# Ranking minibinder variants against a putative CheW protein

The target was a putative CheW protein from Bacillota.

Target sequence: MKNSEFDKEVVFDTEDGMKDKYLVFKIENQFYAIEIRYVTEIIGIQPITEIPHQQPYVKGVINLRGKIIPVIDVRIRMGKEFRKYDDRTCIIVVNVNDVDVGLIVDYVSEVLIIKEEALSTPPDISEADDENKFVRYVGNLTDRLILILDCEKLVLPDKVIKLN

Starting binder: PTRAERLLAEARRIMMRARARRGLRAVTPDYFVPLRETDVASGNRIWVLFGLFEDARGRRRSVFYESREVDRVVAEYVAAL

The predicted pose of the binder on its target:
Amino acid sequence: MKNSEFDKEVVFDTEDGMKDKYLVFKIENQFYAIEIRYVTEIIGIQPITEIPHQQPYVKGVINLRGKIIPVIDVRIRMGKEFRKYDDRTCIIVVNVNDVDVGLIVDYVSEVLIIKEEALSTPPDISEADDENKFVRYVGNLTDRLILILDCEKLVLPDKVIKLN
Amino acid sequence: PTRAERLLAEARRIMMRARARRGLRAVTPDYFVPLRETDVASGNRIWVLFGLFEDARGRRRSVFYESREVDRVVAEYVAAL
Repeated sequence: MKNSEFDKEVVFDTEDGMKDKYLVFKIENQFYAIEIRYVTEIIGIQPITEIPHQQPYVKGVINLRGKIIPVIDVRIRMGKEFRKYDDRTCIIVVNVNDVDVGLIVDYVSEVLIIKEEALSTPPDISEADDENKFVRYVGNLTDRLILILDCEKLVLPDKVIKLN
Repeated sequence: PTRAERLLAEARRIMMRARARRGLRAVTPDYFVPLRETDVASGNRIWVLFGLFEDARGRRRSVFYESREVDRVVAEYVAAL
């Protein structure tokens, strides 16, 4: 009874504490999400130092408290056109296999708790589509569709995303 | 300080005290992201705080902190903006 009834305080420093939680962000008019267990920081857009000879979606690097972190534009990563950044633009810093990567998105919306049984897998016919190759699950909410992205595929170079 | 600034500082203190009891220290004192959290199955919605902490070994951990007190204080903060 002591701390357990007051313990709507949930610690997310273990994978169990982050289960079923998704950070929702928006690109254009579509909602996307990533598993919250990958997320280490959510910051506003900041100056980006460009790096030559990179894929268009690799916008450069940022200096985050002394650490140099590459940033990718999720819009461009998904085959959409660049959109000028503004004060709603966010960088979602994720850690994938001990590598920090910043994901630039139009804005961060909310956190959703979605149980696994409420998720669907995307249709097979979408495997050849550049946008759909990153979608791991589809969340059908009452008022909207959420496309849950495979964070590991999102940060990998395109040449390693050949399926079959 | 403005009312919004006081409220955000209060929410930060609540989270930092709760994490300190578990041996975690905030990496950046100014780093807070208030977020709306929705349980899709129940429709319940609360405000949470996201922050970056480190443990005694210096390992960094993200914290999505939920409590009734933080929900109330962050709701007041948002209303004061």

None of these binders was made or tested; all structures and binding effects are computed predictions.

## Variant 1

Binder valine 33 was changed to arginine and serine 62 to proline. Val33 had rested on target Ile42, while Ser62 touched target Thr40 and hydrogen-bonded to the Val39 backbone.

The variant ranked far lower than the start, with no reliable pose. Proline may have disrupted its strand, or arginine may have suited the nonpolar contact poorly.

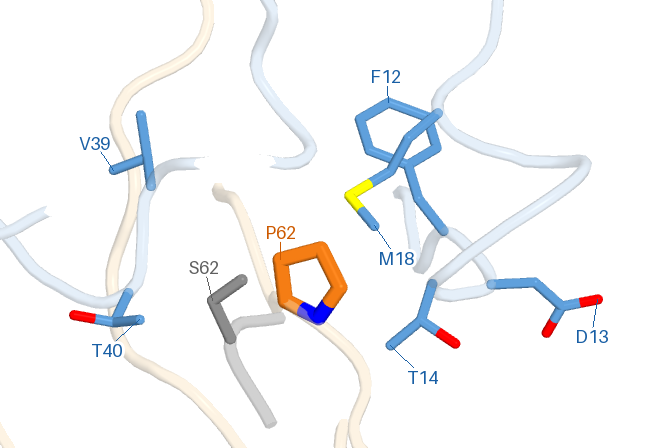
Serine 62 (gray) to proline (orange), with target residues including Val39 and Thr40 in blue. The close-ups each come from a single predicted structure, whose polar contacts are dashed; a bond that most other predictions lack is treated as absent in the text.

## Variant 2

Leucine 35 to methionine accompanied glutamate 66 to aspartate. Leu35 had touched target Val111, and Glu66 had met target Phe12 and formed a salt bridge with Lys21.

By the model, binding was much less likely, and placement was uncertain. Aspartate may have been too short, or methionine too flexible.

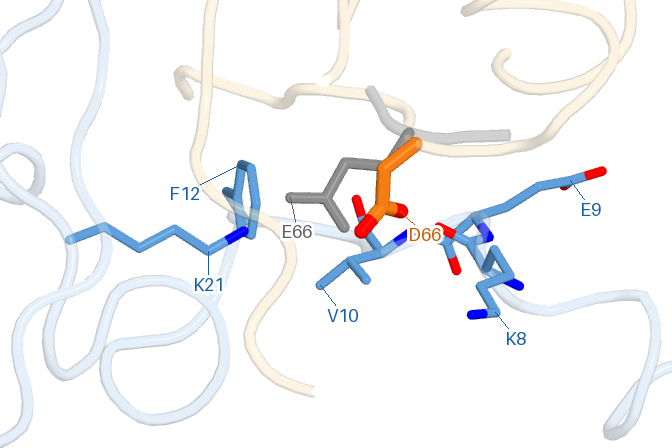
Glutamate 66 to aspartate, overlaid on the earlier pose near target Phe12 and Lys21.

## Variant 3

Arginine 19 was mutated to isoleucine and threonine 38 to lysine. Arg19 had no steady partner, whereas Thr38 touched target Leu112 and hydrogen-bonded to Glu110 and the backbones of Val111 and Ile113.

The pair came out far behind in the prediction, without a dependable complex. Losing threonine, which favors strands, plausibly weakened the pairing between the chains.

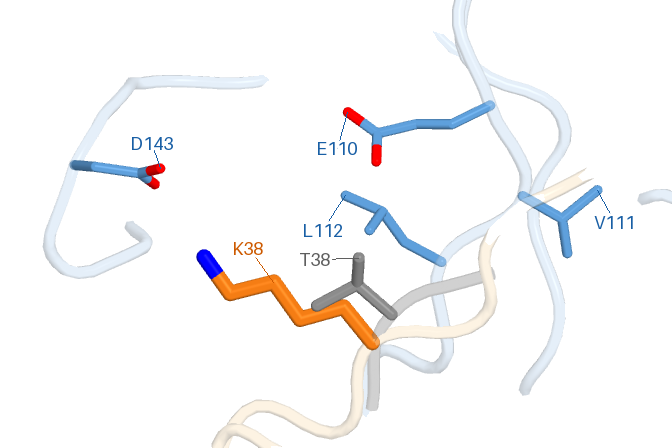
Threonine 38 to lysine, beside target Glu110, Val111 and Leu112.

## Variant 4

This variant combined threonine 28 to aspartate with leucine 35 to tryptophan. Thr28, in a loop, had grazed target Arg65, and Leu35 had lain against target Val111.

It ranked much lower and could not be placed reliably. Tryptophan was perhaps too bulky, though its effect was not isolated.

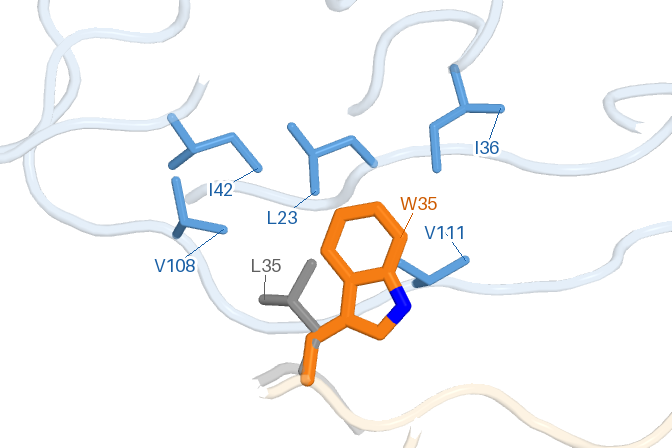
Leucine 35 to tryptophan, overlaid on the earlier pose near target Leu23, Ile42 and Val111.

## Variant 5

In the binder's third strand, phenylalanine 64 went to valine and glutamate 66 to leucine. Phe64 had contacted target Ile36 and Val111, and Glu66 target Phe12 and Lys21.

The model judged binding far less likely and gave no trustworthy pose. Valine may have left a cavity, compounding the loss of the salt bridge.

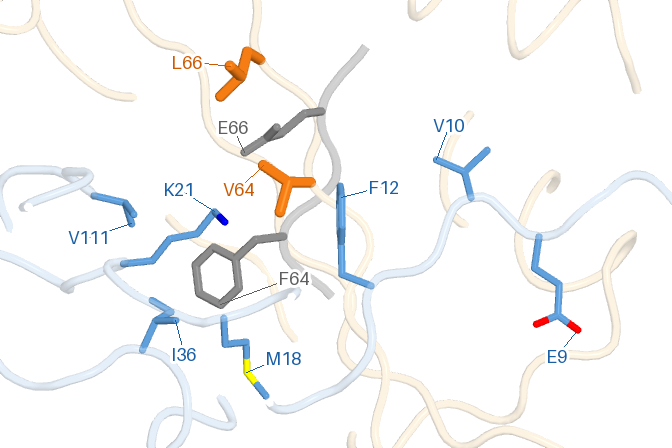
Phenylalanine 64 to valine and glutamate 66 to leucine, near target Phe12, Lys21 and Ile36.

## Variant 6

Arginine 22, a binder helix residue with no steady target contact, was changed to glutamate.

The ranking barely moved, and the start remained the best design so far. In a shifted pose, Glu22 brushed target Val10. Binder Arg60 gained a salt bridge to target Asp100 but approached Lys67, and binder Thr38 lost its bond to target Glu110. These changes may have offset one another.

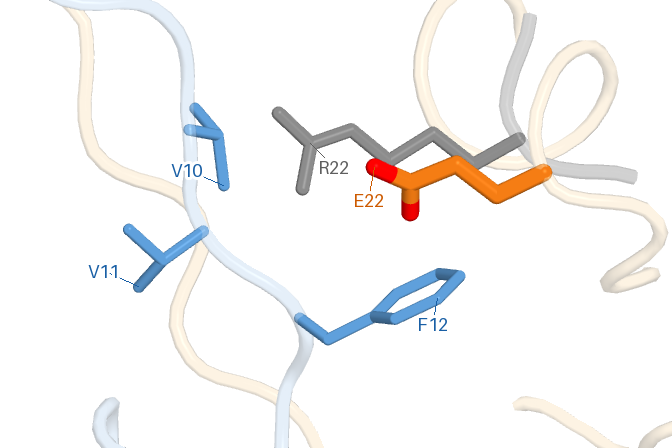
Arginine 22 to glutamate, near target Val10, Val11 and Phe12.

## Variant 7

Glutamate 37 to aspartate came with arginine 60 to glutamine. Glu37 had formed a salt bridge with target Lys21 and lain across Val111 and Ile113. Arg60 had sat near the like-charged target Arg65.

The variant fell far behind in the prediction, with no credible pose. Aspartate, shorter and less suited to strands, may have covered the nonpolar patch poorly.

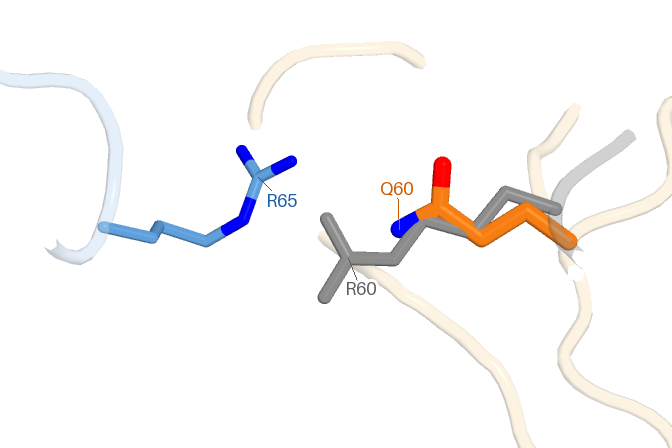
Arginine 60 to glutamine, overlaid on the earlier pose beside target Arg65.

## Variant 8

Arginine 19 was mutated to methionine and threonine 28 to glutamate. Arg19 had lacked a steady partner, and Thr28 had only just reached target Arg65.

This variant ranked higher and became the best design so far. Met19 settled against target Val11, and Glu28 formed a salt bridge with target Arg65. Binder Phe64 and Glu66 gained backbone hydrogen bonds to target Phe12 and Val10, respectively. Nonpolar contact, charge pairing and strand pairing could all have contributed, and both mutations were carried forward.

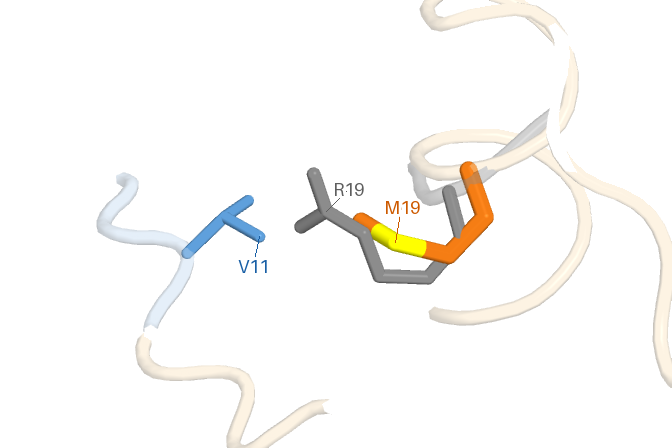
Arginine 19 to methionine, beside target Val11.

## Variant 9

Glutamate 28 to tryptophan was paired with serine 62 to lysine. Glu28 had bridged to target Arg65, while Ser62 touched target Thr40 and bonded to its backbone.

The result ranked lower than variant 8. Trp28 lay against target Glu41 and Arg65, and Lys62 reached target Met18 and the Arg37 and Val39 backbones. These contacts apparently did not make up for the lost salt bridge and the separation of binder Phe50 and Leu52 from target Glu41.

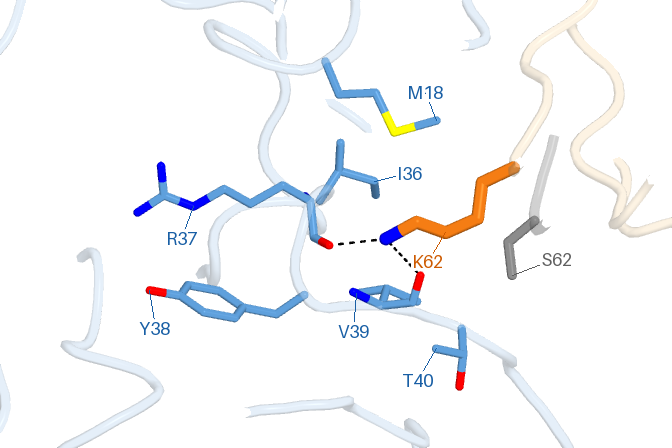
Serine 62 to lysine, near target Met18, Arg37, Val39 and Thr40.

## Variant 10

Glutamate 66 went to isoleucine and serine 67 to aspartate. Glu66 had engaged target Val10, Phe12 and Lys21, while Ser67 skimmed target Asp7, Lys8 and Glu9.

Predicted binding became much less likely, and the pose was unresolved. Isoleucine could not keep the salt bridge, and aspartate may have been repelled by the target's nearby acidic residues.

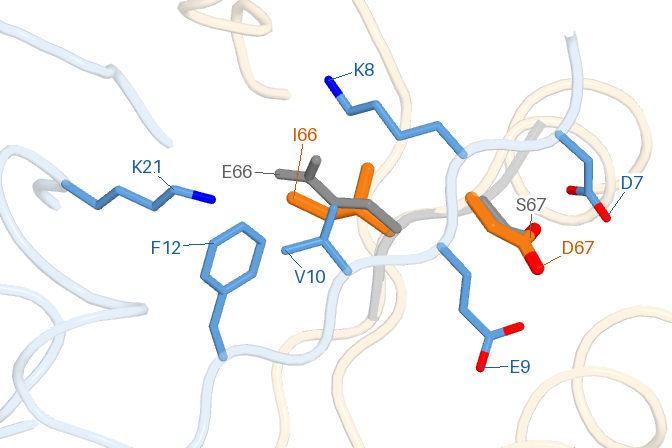
Glutamate 66 to isoleucine and serine 67 to aspartate, overlaid on the earlier pose near target Asp7, Glu9 and Lys21.

## Variant 11

Here glutamate 66 to isoleucine accompanied arginine 21 to valine. Both old residues had made salt bridges, Glu66 with target Lys21 and Arg21 with target Glu9.

The variant came out behind in the prediction. Ile66 touched target Val10 and kept the backbone bond to it, but Val21 found no steady partner. Losing both charge pairs was the likely cost.

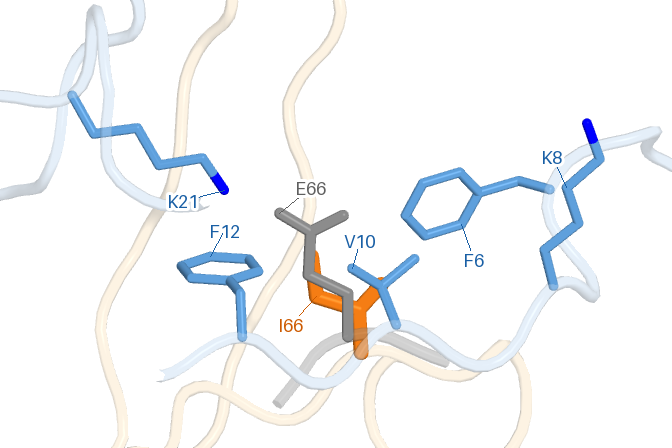
Glutamate 66 to isoleucine, near target Val10, Phe12 and Lys21.

## Variant 12

Aspartate 39 was changed to tyrosine and tyrosine 65 to glutamine. Asp39 had touched target Ile113, while Tyr65 covered target Glu9 and Val11, hydrogen-bonding to the former.

The pair ranked far lower, with no convincing complex. Removing the ring at 65 or crowding position 39 could have been responsible.

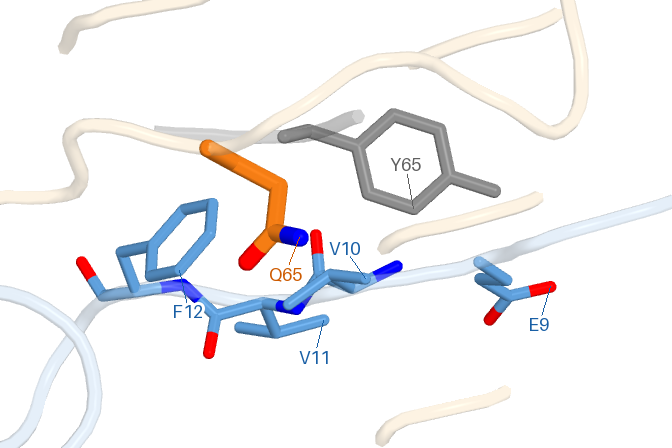
Tyrosine 65 to glutamine, overlaid on the earlier pose near target Glu9 and Val11.

## Variant 13

In the binder's first strand, arginine 36 went to tyrosine and aspartate 39 to leucine. Arg36 had paired backbones with target Val111, and Asp39 had met target Ile113.

The model found this variant far less likely to bind and could not place it securely. The earlier contacts offered no clear explanation.

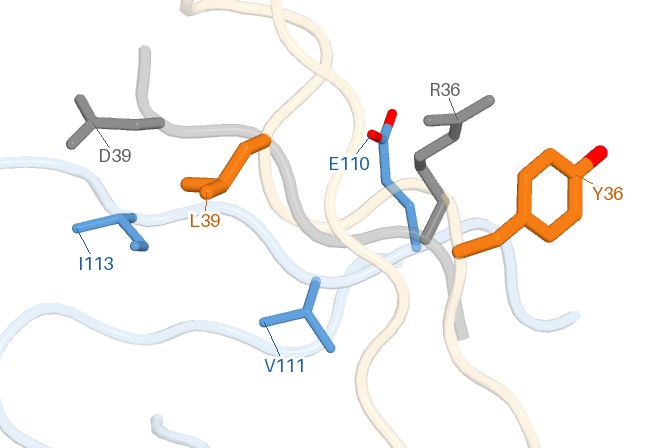
Arginine 36 to tyrosine and aspartate 39 to leucine, overlaid on the earlier pose near target Val111 and Ile113.

## Variant 14

Alanine 18, which had grazed target Glu9 from the binder's helix, was mutated to methionine.

The prediction was about level with variant 8, which stayed the best design so far. Met18 made no lasting contact. Gains elsewhere, including binder Leu35 against target Ile42, perhaps balanced the helix's lost contacts with target Glu9 and Val11.

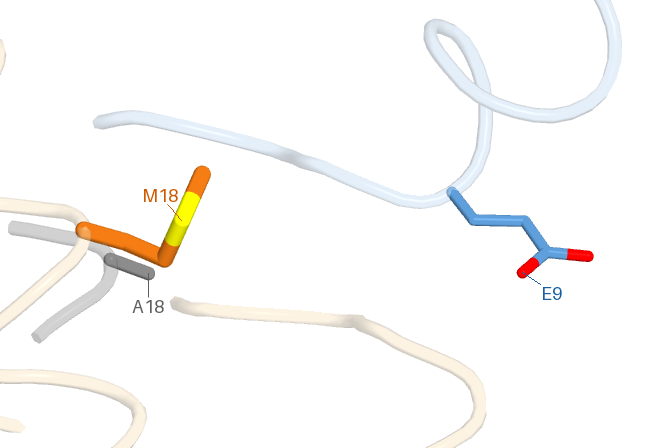
Alanine 18 to methionine, near target Glu9.

## Variant 15

Glutamate 37 to valine was combined with phenylalanine 64 to leucine. Glu37 had contacted target Lys21, Val111 and Ile113, and Phe64 target Phe12 and Ile36.

The pair came out ahead in the prediction, becoming the best design so far. Val37 kept the nonpolar contacts, while Leu64 retained its predecessor's partners and added target Met18. Salt bridges to target Lys21 and Arg65 were lost, so a better hydrophobic fit or valine's preference for strands may have outweighed them. Neither mutation was assessed alone.

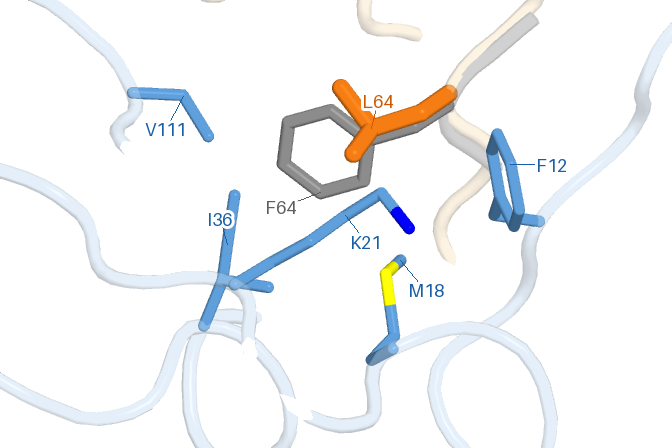
Phenylalanine 64 to leucine, among target Phe12, Met18 and Ile36.

## Variant 16

Phenylalanine 32, a binder loop residue without a steady target contact, was changed to isoleucine.

The variant ranked higher than variant 15 and replaced it. Ile32 had no regular partner either, but binder Tyr31, Val33 and Leu35 gained contacts with target Ile43, Ile42 and Leu23, respectively. Tyr31 also left target Glu41 and the Ile42 backbone. The benefit was probably indirect, through a rearranged loop.

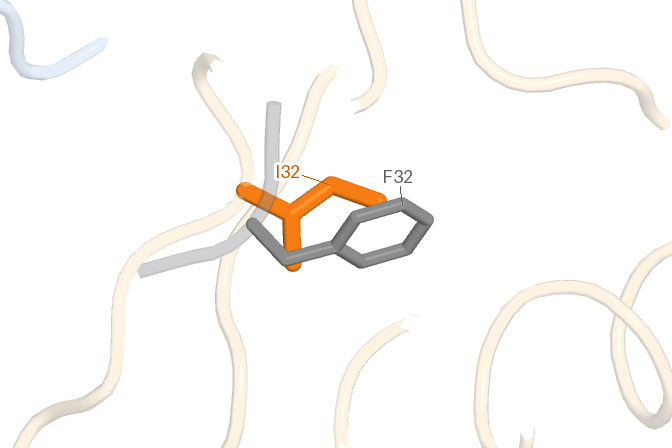
Phenylalanine 32 to isoleucine, with no target residue close enough to show.

## Variant 17

Arginine 60, still near the positive target Arg65, was mutated to glutamine on its own.

The ranking was essentially unchanged, and the mutation was not kept. Gln60 removed the like-charge pairing but made no steady contact. This suggested that the repulsion mattered little and that binder Asp37 caused the drop in variant 7, although the backgrounds differed.

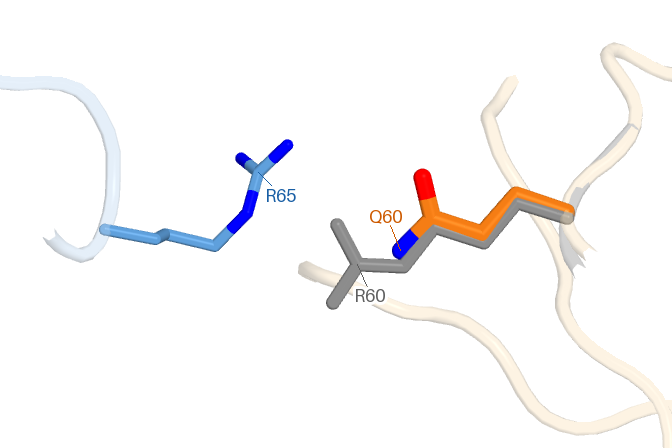
Arginine 60 to glutamine, beside target Arg65.

## The final design and what the target favors

Variant 16 was the best overall, ranking far higher than the start with a confidently predicted interface. It carried arginine 19 to methionine, threonine 28 to glutamate, phenylalanine 32 to isoleucine, glutamate 37 to valine and phenylalanine 64 to leucine.

Final binder: PTRAERLLAEARRIMMRAMARRGLRAVEPDYIVPLRVTDVASGNRIWVLFGLFEDARGRRRSVLYESREVDRVVAEYVAAL

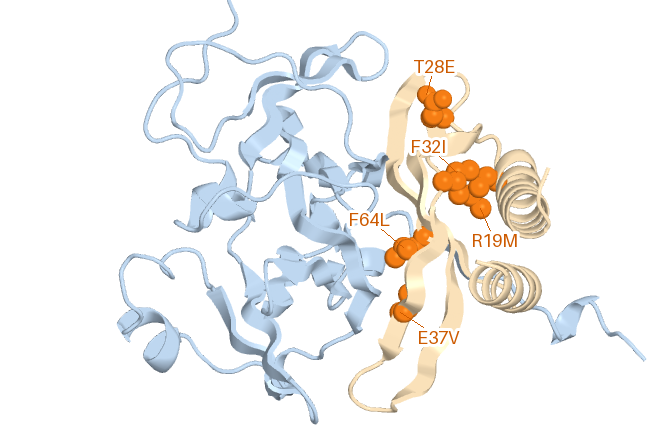
The final complex, with the target pale blue, the binder pale orange and the mutated side chains as orange spheres.

The predictions favored backbone pairing along two target strands: binder residues 36, 38 and 40 with target Val111 and Ile113, and binder residues 64 and 66 with target Phe12 and Val10. Around these, they favored moderately sized nonpolar side chains at binder positions 19, 33, 35, 37 and 64, with isoleucine in the loop at 32. Binder Phe50, never varied, covered target Val39 through Ile42.

The preferred polar residues on the binder were Thr38, a small Ser62, Tyr65 and Arg21 facing target Glu9, and Glu28, whose salt bridge to target Arg65 was present again in the final model. Glu66 also stayed, since every variant replacing it ranked lower.

The predictions argued against aspartate at 37, tryptophan at 35, lysine at 38, valine at 64, and proline or lysine at 62. Each came with a second mutation, so these warnings remain inferences.